# Editing a nanobody against an ABM domain-containing protein

The target is an ABM domain-containing protein: MDVSVYTLGIWLVKPGHEDDFVKAWKDMADRTHKDYPGGRGLLMRDRDVPNRFISTGPWASLEQVEQWRASAAFTEGLASVRDIIEHFEPHTLDEAATIG

The starting nanobody, numbered sequentially like the target, is: QVQLVESGGGLVQAGGSLRLSCTASGRTFSIYSMAWFRQAPGKEREFLATVIWSGGRAYYMDSVKGRFTISRDKGKNTVYLQMDSLKPEDTAVYYCTATDESSLYKQYWGQGTQVTVSS

Computed backbone of the complex, before any changes:
Amino acid sequence: MDVSVYTLGIWLVKPGHEDDFVKAWKDMADRTHKDYPGGRGLLMRDRDVPNRFISTGPWASLEQVEQWRASAAFTEGLASVRDIIEHFEPHTLDEAATIG
Amino acid sequence: QVQLVESGGGLVQAGGSLRLSCTASGRTFSIYSMAWFRQAPGKEREFLATVIWSGGRAYYMDSVKGRFTISRDKGKNTVYLQMDSLKPEDTAVYYCTATDESSLYKQYWGQGTQVTVSS
């Protein structure tokens, strides 16, 4: 798959809800992957701020990201975690440089 | 908070046309997208079309592609659904939605407007 766009999410989770958040994020990601089978998505936990998570995923096009963010997979997924997160900061990114 | 008010529903004969409107109002919101759904009696709610607010790009379900057109007027915070070549199968309550990026992409729904297509 040629990757042209990346999404990145910065999540601040209410303390004590980290395990619930990881499970809910995975459920949303699995639903997203069914509709947009593409590259590897990741949810990473910040070592220095234990309730902060960063999600990232590659996408074939901006159109797919826009369709996804308007979709039930995204809107229902975000609704499922709204009560257990303090903050969500989404980004849509172009590749600026690569190495290797 | 966002309130959505739909209008333009009604009774129309098969083959006819109808234009729905939906206006978003409220305090402190930033629309990411607006969309139309419909629900026929005894069926699940069905996504139809969405328009991305900043660029105006539209996406459609295959079932309505070519017959329905979604558009927006940013100055009026209004989305439209132009429905052409209507069929009795299009009879449903039509719902407007808005996704507000300033409220963590919370999705707001209107009360719905009835569209009835007679044969």
């Amino acid at each position: 798959m040629d990757v042209s766009v990346y999404t990145l999410g910065i999540w601040l989770v209410k303390p004590g809800h980290e395990d619930d958040f990881v499970k809910a994020w995975k459920d949303m990601a699995d639903r997203t992957h069914k509709d947009y089978p593409g590259g590897r998505g990741l949810l990473m936990r910040d070592r220095d701020v234990p309730n902060r998570f960063i999600s990232t995923g590659p996408w074939a096009s901006l159109e797919q990201v826009e369709q996804w963010r308007a979709s039930a997979a995204f809107t229902e997924g975000l609704a499922s975690v709204r009560d257990i997160i303090e903050h969500f900061e989404p980004h849509t990114l172009d590749e600026a440089a690569t190495i290797g | 908070q966002v309130q959505l008010v739909e209008s333009g529903g009604g009774l129309v004969q098969a083959g006819g046309s109808l234009r729905l409107s939906c206006t978003a109002s409220g305090r402190t919101f930033s629309i990411y997208s607006m969309a139309w759904f419909r629900q026929a009696p005894g069926k699940e709610r069905e996504f139809l079309a969405t328009v991305i607010w900043s660029g105006g790009r539209a996406y459609y379900m295959d079932s309505v592609k070519g017959r329905f057109t979604i558009s927006r007027d940013k100055g009026k915070n209004t989305v439209y659904l132009q429905m052409d070549s209507l069929k009795p199968e299009d009879t449903a309550v039509y719902y407007c939605t808005a996704t507000d990026e300033s409220s963590l992409y919370k999705q707001y729904w209107g009360q719905g407007t009835q569209v009835t297509v007679s044969s």

The structures here are computed, so read every effect on binding as a prediction rather than a measurement.

Round 1. Arg57Trp, in the nanobody's CDR2, makes the design less likely to bind, by the model. Arg57 forms a salt bridge with the target's Glu66, which an uncharged indole cannot reproduce. The lost charge or the added bulk may be responsible, but the variant has no reliable pose to inspect. The starting design remains the parent sequence.

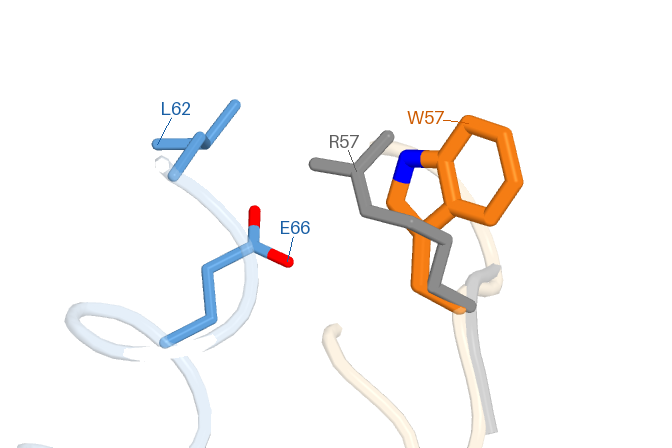
Arg57Trp overlaid on the parent's pose, with the old side chain gray, the new one orange and target residues Leu62 and Glu66 blue. In every panel, a dashed line is a polar contact in that particular model; the text goes by what most predictions agree on, which may be fewer bonds.

Round 2. With Tyr59Asn in CDR2 and Lys106Asp in CDR3, the modelled interface deteriorates. Tyr59 lies against the target's Glu63, Glu66 and Gln67 and hydrogen-bonds to Glu66, while Lys106 only grazes target Arg82. Asparagine may be too short to cover that stretch of helix, though the new contacts are uncertain and either edit could be at fault.

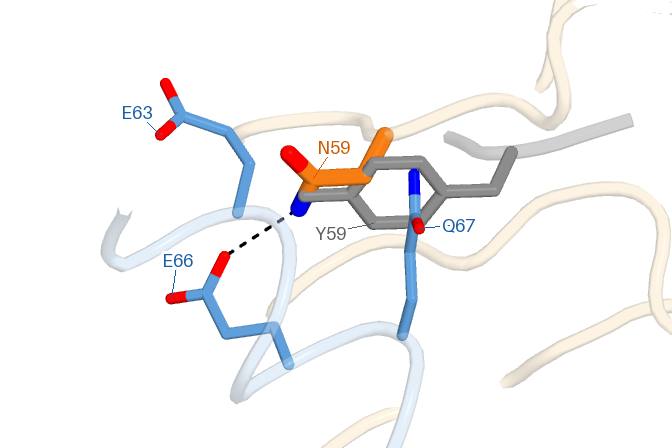
Tyr59Asn beside target residues Glu63, Glu66 and Gln67.

Round 3. Arg57Asp in CDR2 and Leu104Ser in CDR3 lower the predicted likelihood of binding. Aspartate would put a negative charge near the target's acidic Glu66, and serine gives up the hydrophobic side chain that rests on target Ile85 and Phe88. Both are plausible costs, but no dependable pose emerges to confirm them.

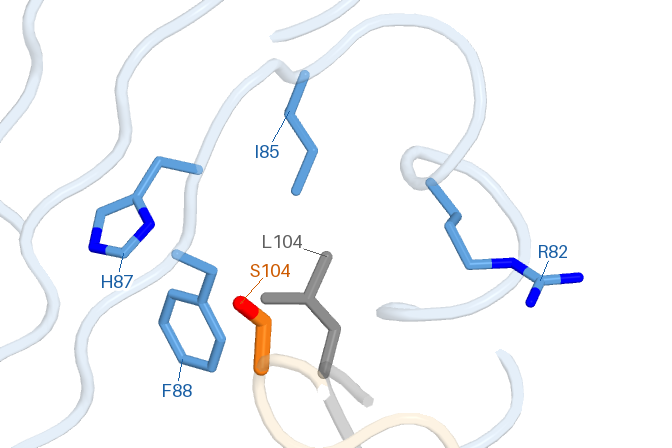
Leu104Ser with target residues Arg82, Ile85, His87 and Phe88.

Round 4. Thr50Ile in CDR2 comes with Gln107Tyr in CDR3, and the modelled interface deteriorates. In the parent sequence, Thr50 sits against target Ala70 and Gln107 brushes target Thr75. The larger replacements might crowd these spots, although the model cannot place the variant with confidence.

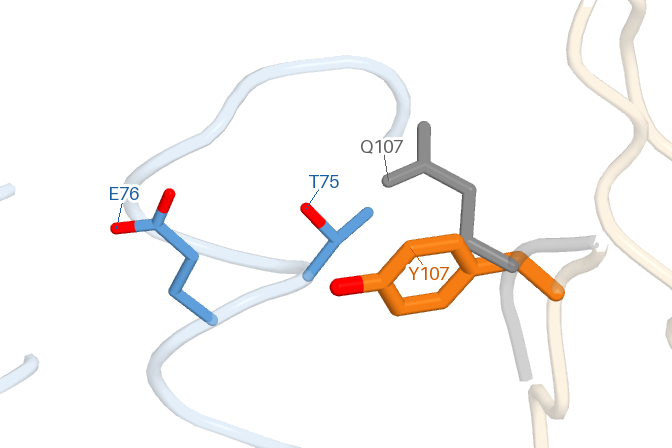
Gln107Tyr overlaid on the parent's pose, near target Thr75 and Glu76.

Round 5. Two CDR2 edits, Thr50Gly and Ile52Phe, leave the nanobody less likely to bind, by the model. Glycine removes the side chain that meets target Ala70, and phenylalanine brings a rigid ring where Ile52 touches target Glu66. With the new pose unresolved, a poorer fit along the helix is only an inference.

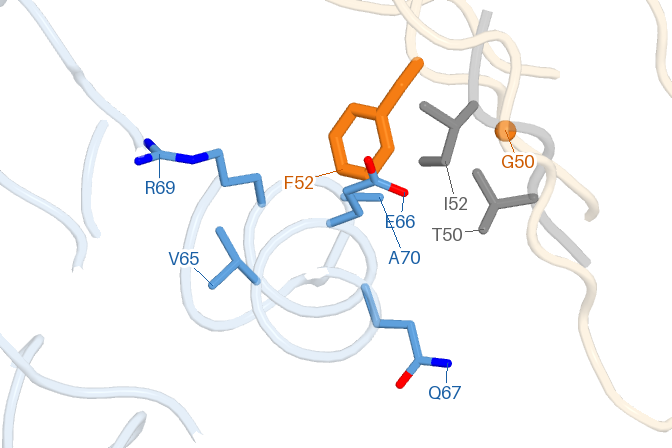
Thr50Gly and Ile52Phe with target Glu66, Gln67, Arg69 and Ala70.

Round 6. Ser103Ile and Leu104Ile change neighbors in CDR3, and the modelled interface worsens. Ser103 has only a glancing contact with target Arg82, whereas Leu104 makes a backbone hydrogen bond to it and nestles against target Ile85 and Phe88. Isoleucine branches close to the backbone, so two in a row might distort the loop. Their actual placement is unclear.

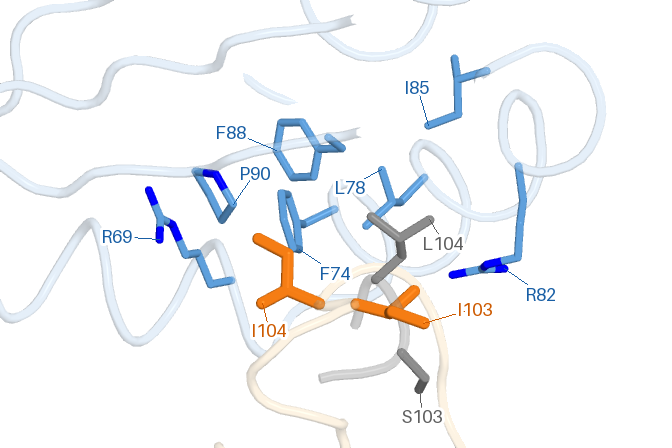
Ser103Ile and Leu104Ile overlaid on the parent's pose, near target Arg82, Ile85 and Phe88.

Round 7. Pairing Arg57Val with Tyr59Arg in CDR2 makes binding less likely, by the model. Both original residues engage target Glu66, one through a salt bridge and the other through packing and a hydrogen bond. An arginine two positions along apparently does not make up for them, and the variant settles into no convincing pose.

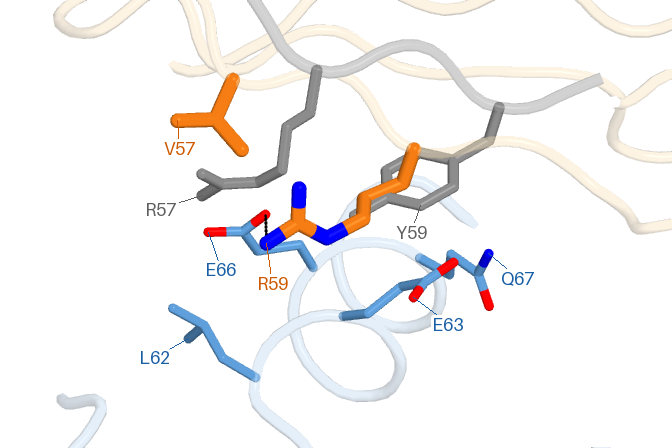
Arg57Val and Tyr59Arg with target Leu62, Glu63, Glu66 and Gln67.

Round 8. After Tyr32Trp in CDR1 and Tyr105Glu in CDR3, the modelled interface deteriorates. Tyr32 leans on target Arg69, and Tyr105 covers a hydrophobic patch formed by target Phe74, Leu78 and Pro90. Burying a carboxylate there would probably be costly, but the new contacts are unknown and the larger ring at position 32 may contribute.

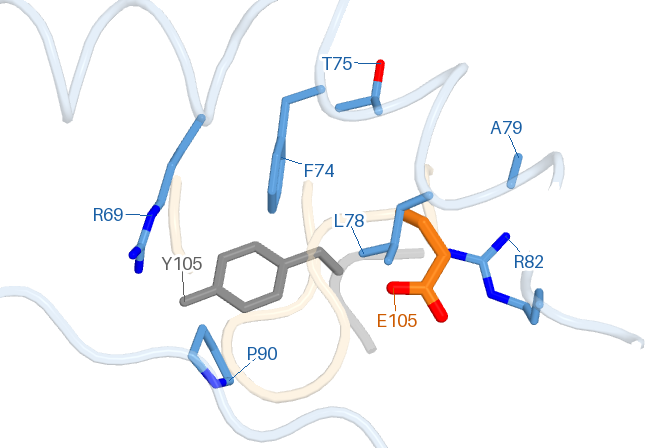
Tyr105Glu overlaid on the parent's pose, near target Phe74, Leu78 and Pro90.

Round 9. Tyr32Asn alone gives a design that is less likely to bind, by the model. The tyrosine ring offers a broad surface to target Arg69, and aromatic rings are common partners for arginine. A small amide probably cannot supply the same contact, though its position is not reliably predicted.

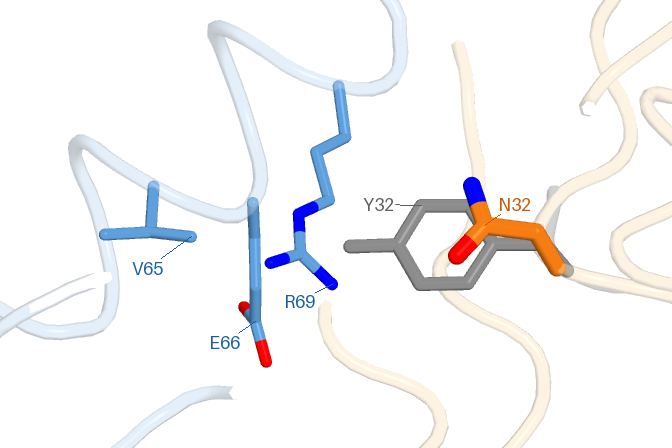
Tyr32Asn beside target Val65, Glu66 and Arg69.

Round 10. With Tyr59Leu as the only edit, the modelled interface deteriorates. Leucine has no hydroxyl to hydrogen-bond with target Glu66 and less reach across Glu63 and Gln67. There is no trustworthy new pose, but the result suggests that a purely hydrophobic side chain suits this polar surface poorly.

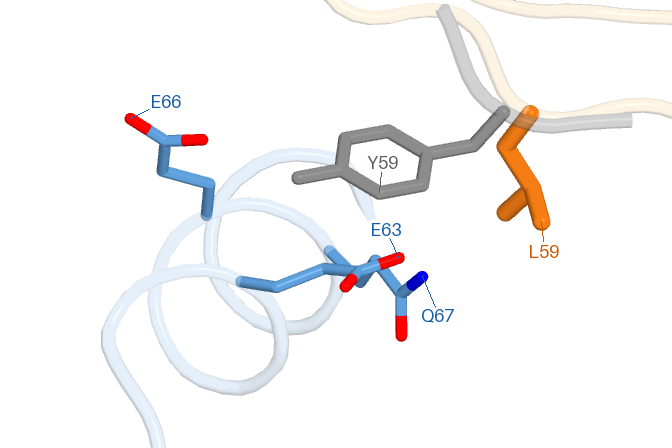
Tyr59Leu beside target Glu63, Glu66 and Gln67.

Round 11. Ser103Asn in CDR3 leaves the predicted likelihood of binding about the same. Serine scarcely reaches target Arg82, so exchanging it for another small polar residue may put little at stake. Asparagine's contacts remain uncertain, and the starting design is still the parent sequence.

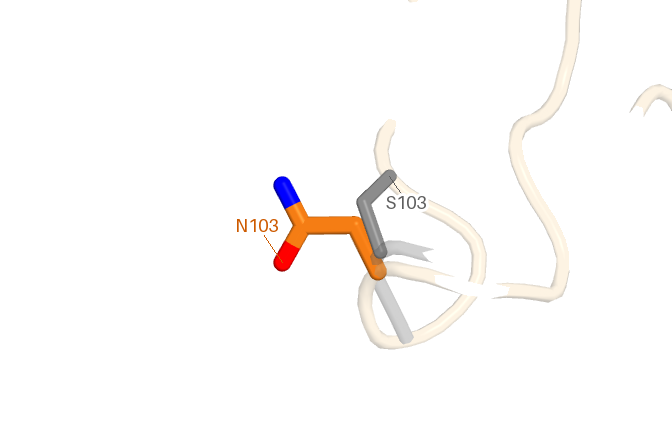
Ser103Asn, with no target residue close enough to be drawn.

Round 12. Ile52Tyr in CDR2 and Tyr105Lys in CDR3 make the nanobody less likely to bind, by the model. Tyrosine adds bulk where Ile52 meets target Glu66, and lysine puts a charge in place of the ring lying on target Phe74, Leu78 and Pro90. Either could spoil the fit, and the pose is too uncertain to say which.

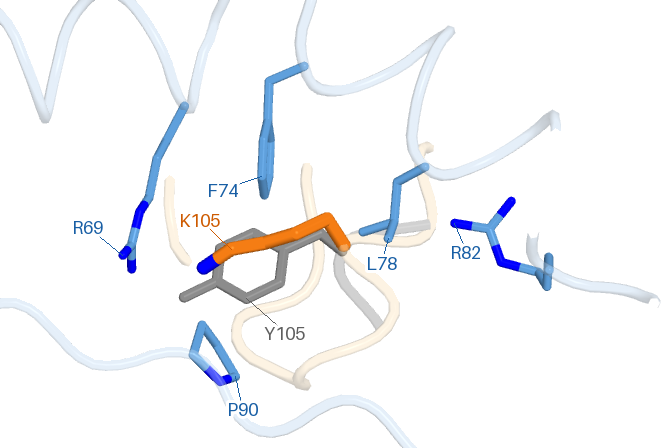
Tyr105Lys overlaid on the parent's pose, near target Phe74, Leu78 and Pro90.

Round 13. Tyr105Trp in CDR3 improves the modelled interface. Where tyrosine touches target Phe74, Leu78 and Pro90, tryptophan meets Leu78, Phe88 and Pro90 and adds a backbone hydrogen bond to Arg82. The larger ring probably fills this hydrophobic patch more fully. Elsewhere, the nanobody's Phe47 gains contact with target Gln67 and Ala70, and its Tyr59 reaches target Leu62. The gain comes even though Thr50 leaves target Ala70, and Arg57 and Tyr59 lose their salt bridge and hydrogen bond to target Glu66. This variant becomes the parent sequence.

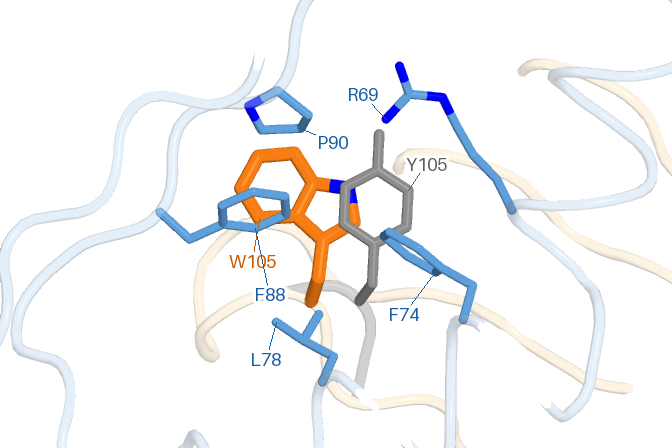
Tyr105Trp among target Arg69, Phe74, Leu78, Phe88 and Pro90.

Round 14. Tyr59Val in CDR2 and Lys106Tyr in CDR3 make binding far less likely, by the model. Tyr59 now spans target Leu62, Glu63 and Glu66, while Lys106 just skims target Arg82. Short, nonpolar valine may share leucine's difficulty in round 10, but the edits are not separated and no firm pose emerges.

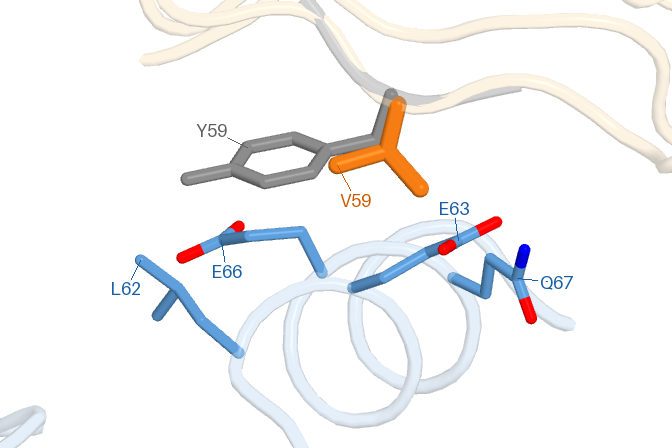
Tyr59Val overlaid on the parent's pose, beside target Leu62, Glu63, Glu66 and Gln67.

Round 15. With Ser33Ala in CDR1 and Thr99Ile in CDR3, the modelled interface improves greatly. Neither original residue has a consistent target contact, but Ile99 now presses against target Ala70 and Thr75, and Ala33 lightly touches Ala70. Trading two hydroxyl-bearing side chains for nonpolar ones may let this face sit more snugly, though neither edit can be credited alone. The pose also shifts: Tyr32 reaches target Ala70, and Arg57 packs against target Glu63 and forms a salt bridge with it. Phe47 gives up its recent contacts, and Tyr59 leaves target Leu62. Both edits are carried forward.

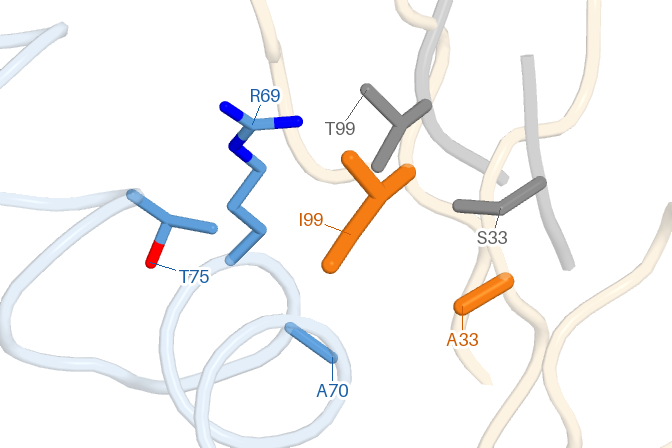
Ser33Ala and Thr99Ile with target Arg69, Ala70 and Thr75.

Round 16. Thr50Asn and Tyr59Lys, both in CDR2, make the design more likely to bind, by the model. Thr50 has only a faint contact with target Ala70, whereas Asn50 hydrogen-bonds to target Gln67. Lys59 retains just the Gln67 contact of Tyr59, which in this parent also lies on target Glu63 and Glu66 and hydrogen-bonds to the latter. Tyr32 gains a hydrogen bond to the backbone of target Glu66. Lysine's charge may suit the acidic surroundings, although it forms no salt bridge and the benefit could come from Asn50. Both edits join the parent sequence.

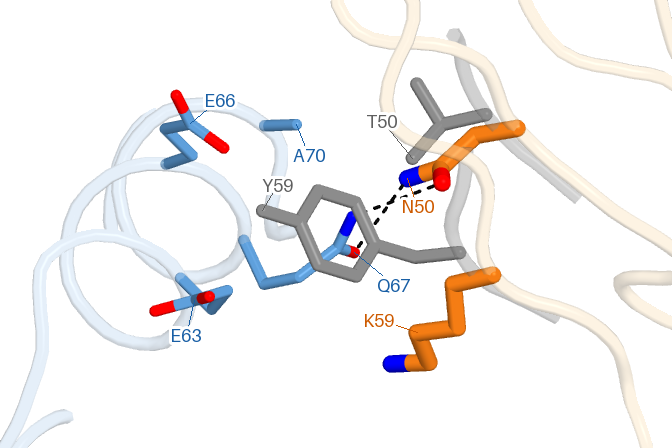
Thr50Asn and Tyr59Lys with target Glu63, Glu66, Gln67 and Ala70.

Round 17. Ile99Gln and Leu104Gln go into CDR3, and the modelled interface deteriorates. Gln99 trades packing against target Ala70 and Thr75 for a hydrogen bond to the backbone of Arg69. Gln104 keeps the backbone bond to target Arg82, but swaps leucine's packing against Arg82, Ile85 and Phe88 for a His87 contact and a hydrogen bond to the Phe88 backbone. Tyr32 also loses its links to target Glu66 and Ala70, and Ser103 its backbone bond to target Arg82. The new hydrogen bonds apparently do not repay these losses, and neither edit is kept.

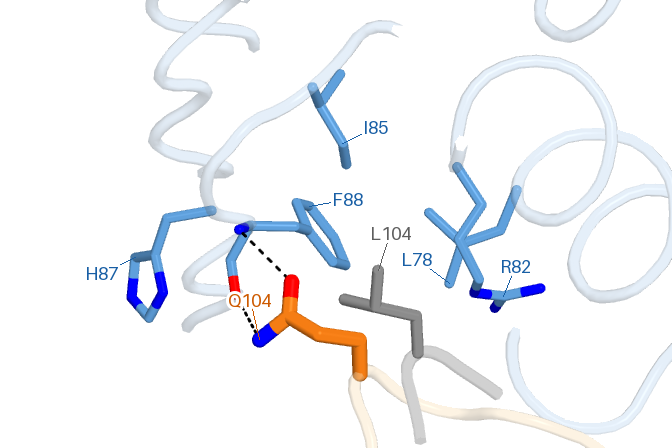
Leu104Gln among target Leu78, Arg82, Ile85, His87 and Phe88.

Round 18. Gly55Asn in CDR2 leaves the nanobody far less likely to bind, by the model. Contacts do not explain this, since Gly55 has no stable one with the target and the variant cannot be placed reliably. Glycine may allow a loop shape that asparagine disturbs.

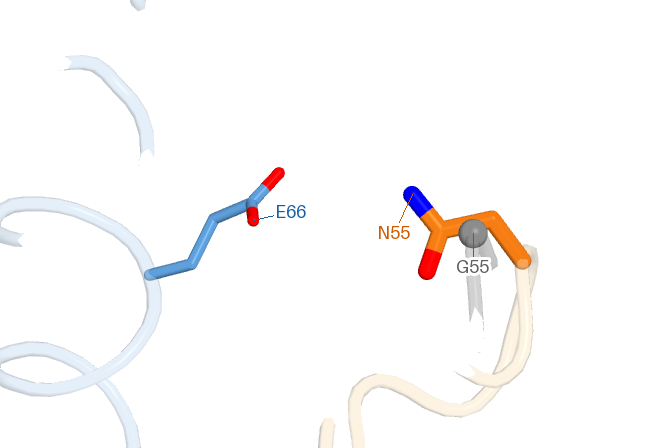
Gly55Asn with target Glu66.

Round 19. Glu101Asp and Gln107Lys in CDR3 leave the modelled interface about as good as before. Neither acid at position 101 makes a lasting target contact, and lysine, like glutamine, only brushes target Thr75. Ser103 loses its backbone hydrogen bond to target Arg82 at little apparent cost. The parent sequence stays as it is.

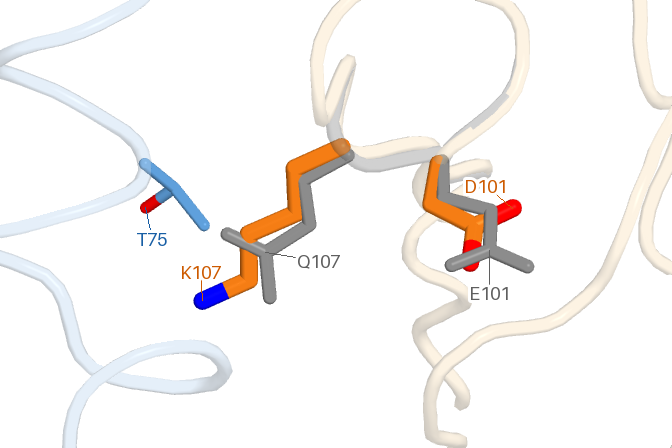
Glu101Asp and Gln107Lys with target Thr75.

The best design comes from round 16 and is far more likely to bind than the start, by the model. It carries Ser33Ala, Thr50Asn, Tyr59Lys, Thr99Ile and Tyr105Trp: QVQLVESGGGLVQAGGSLRLSCTASGRTFSIYAMAWFRQAPGKEREFLANVIWSGGRAKYMDSVKGRFTISRDKGKNTVYLQMDSLKPEDTAVYYCTAIDESSLWKQYWGQGTQVTVSS

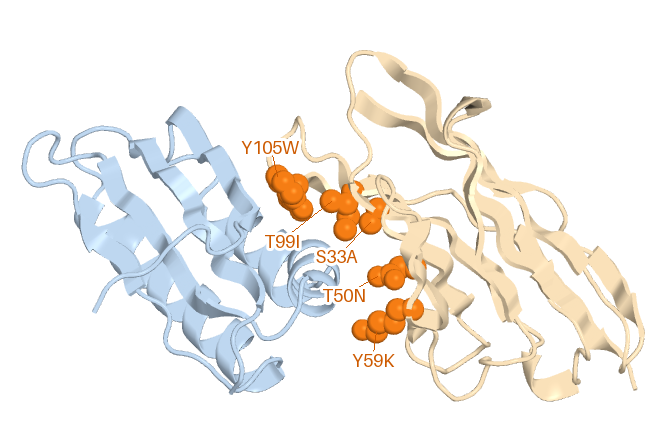
The final complex, with the target pale blue, the nanobody pale orange and the side chains that differ from the start as orange spheres.

Against this target, the predictions favor hydrophobic anchors in CDR3. Position 105 does best with a large aromatic: in the final pose, tryptophan lies against target Arg69, Phe74, Leu78 and Pro90 and hydrogen-bonds to the Arg69 backbone. Leu104 covers target Arg82, Ile85 and Phe88, and both it and Ser103 make backbone hydrogen bonds to Arg82. Ile99, introduced together with a small Ala33, covers target Ala70 and Thr75.

Along the target's acidic helical stretch, the predictions favor positive charges and hydrogen-bonding groups. Arg57 pairs with target Glu63 and Glu66, while Asn50 and Lys59, tested only together, meet target Gln67. Ile52 adds compact packing against target Glu66, and the aromatic Tyr32 rests on target Arg69 and Ala70 while bonding to the Glu66 backbone.

The single edits argue for keeping Gly55 and Arg57, and against asparagine at 32 or leucine at 59. Less directly, the paired edits argue against charges at 105, polar replacements at 99 and 104, and aromatic rings at 52. The polar swaps tried at 101, 103 and 107 make little predicted difference.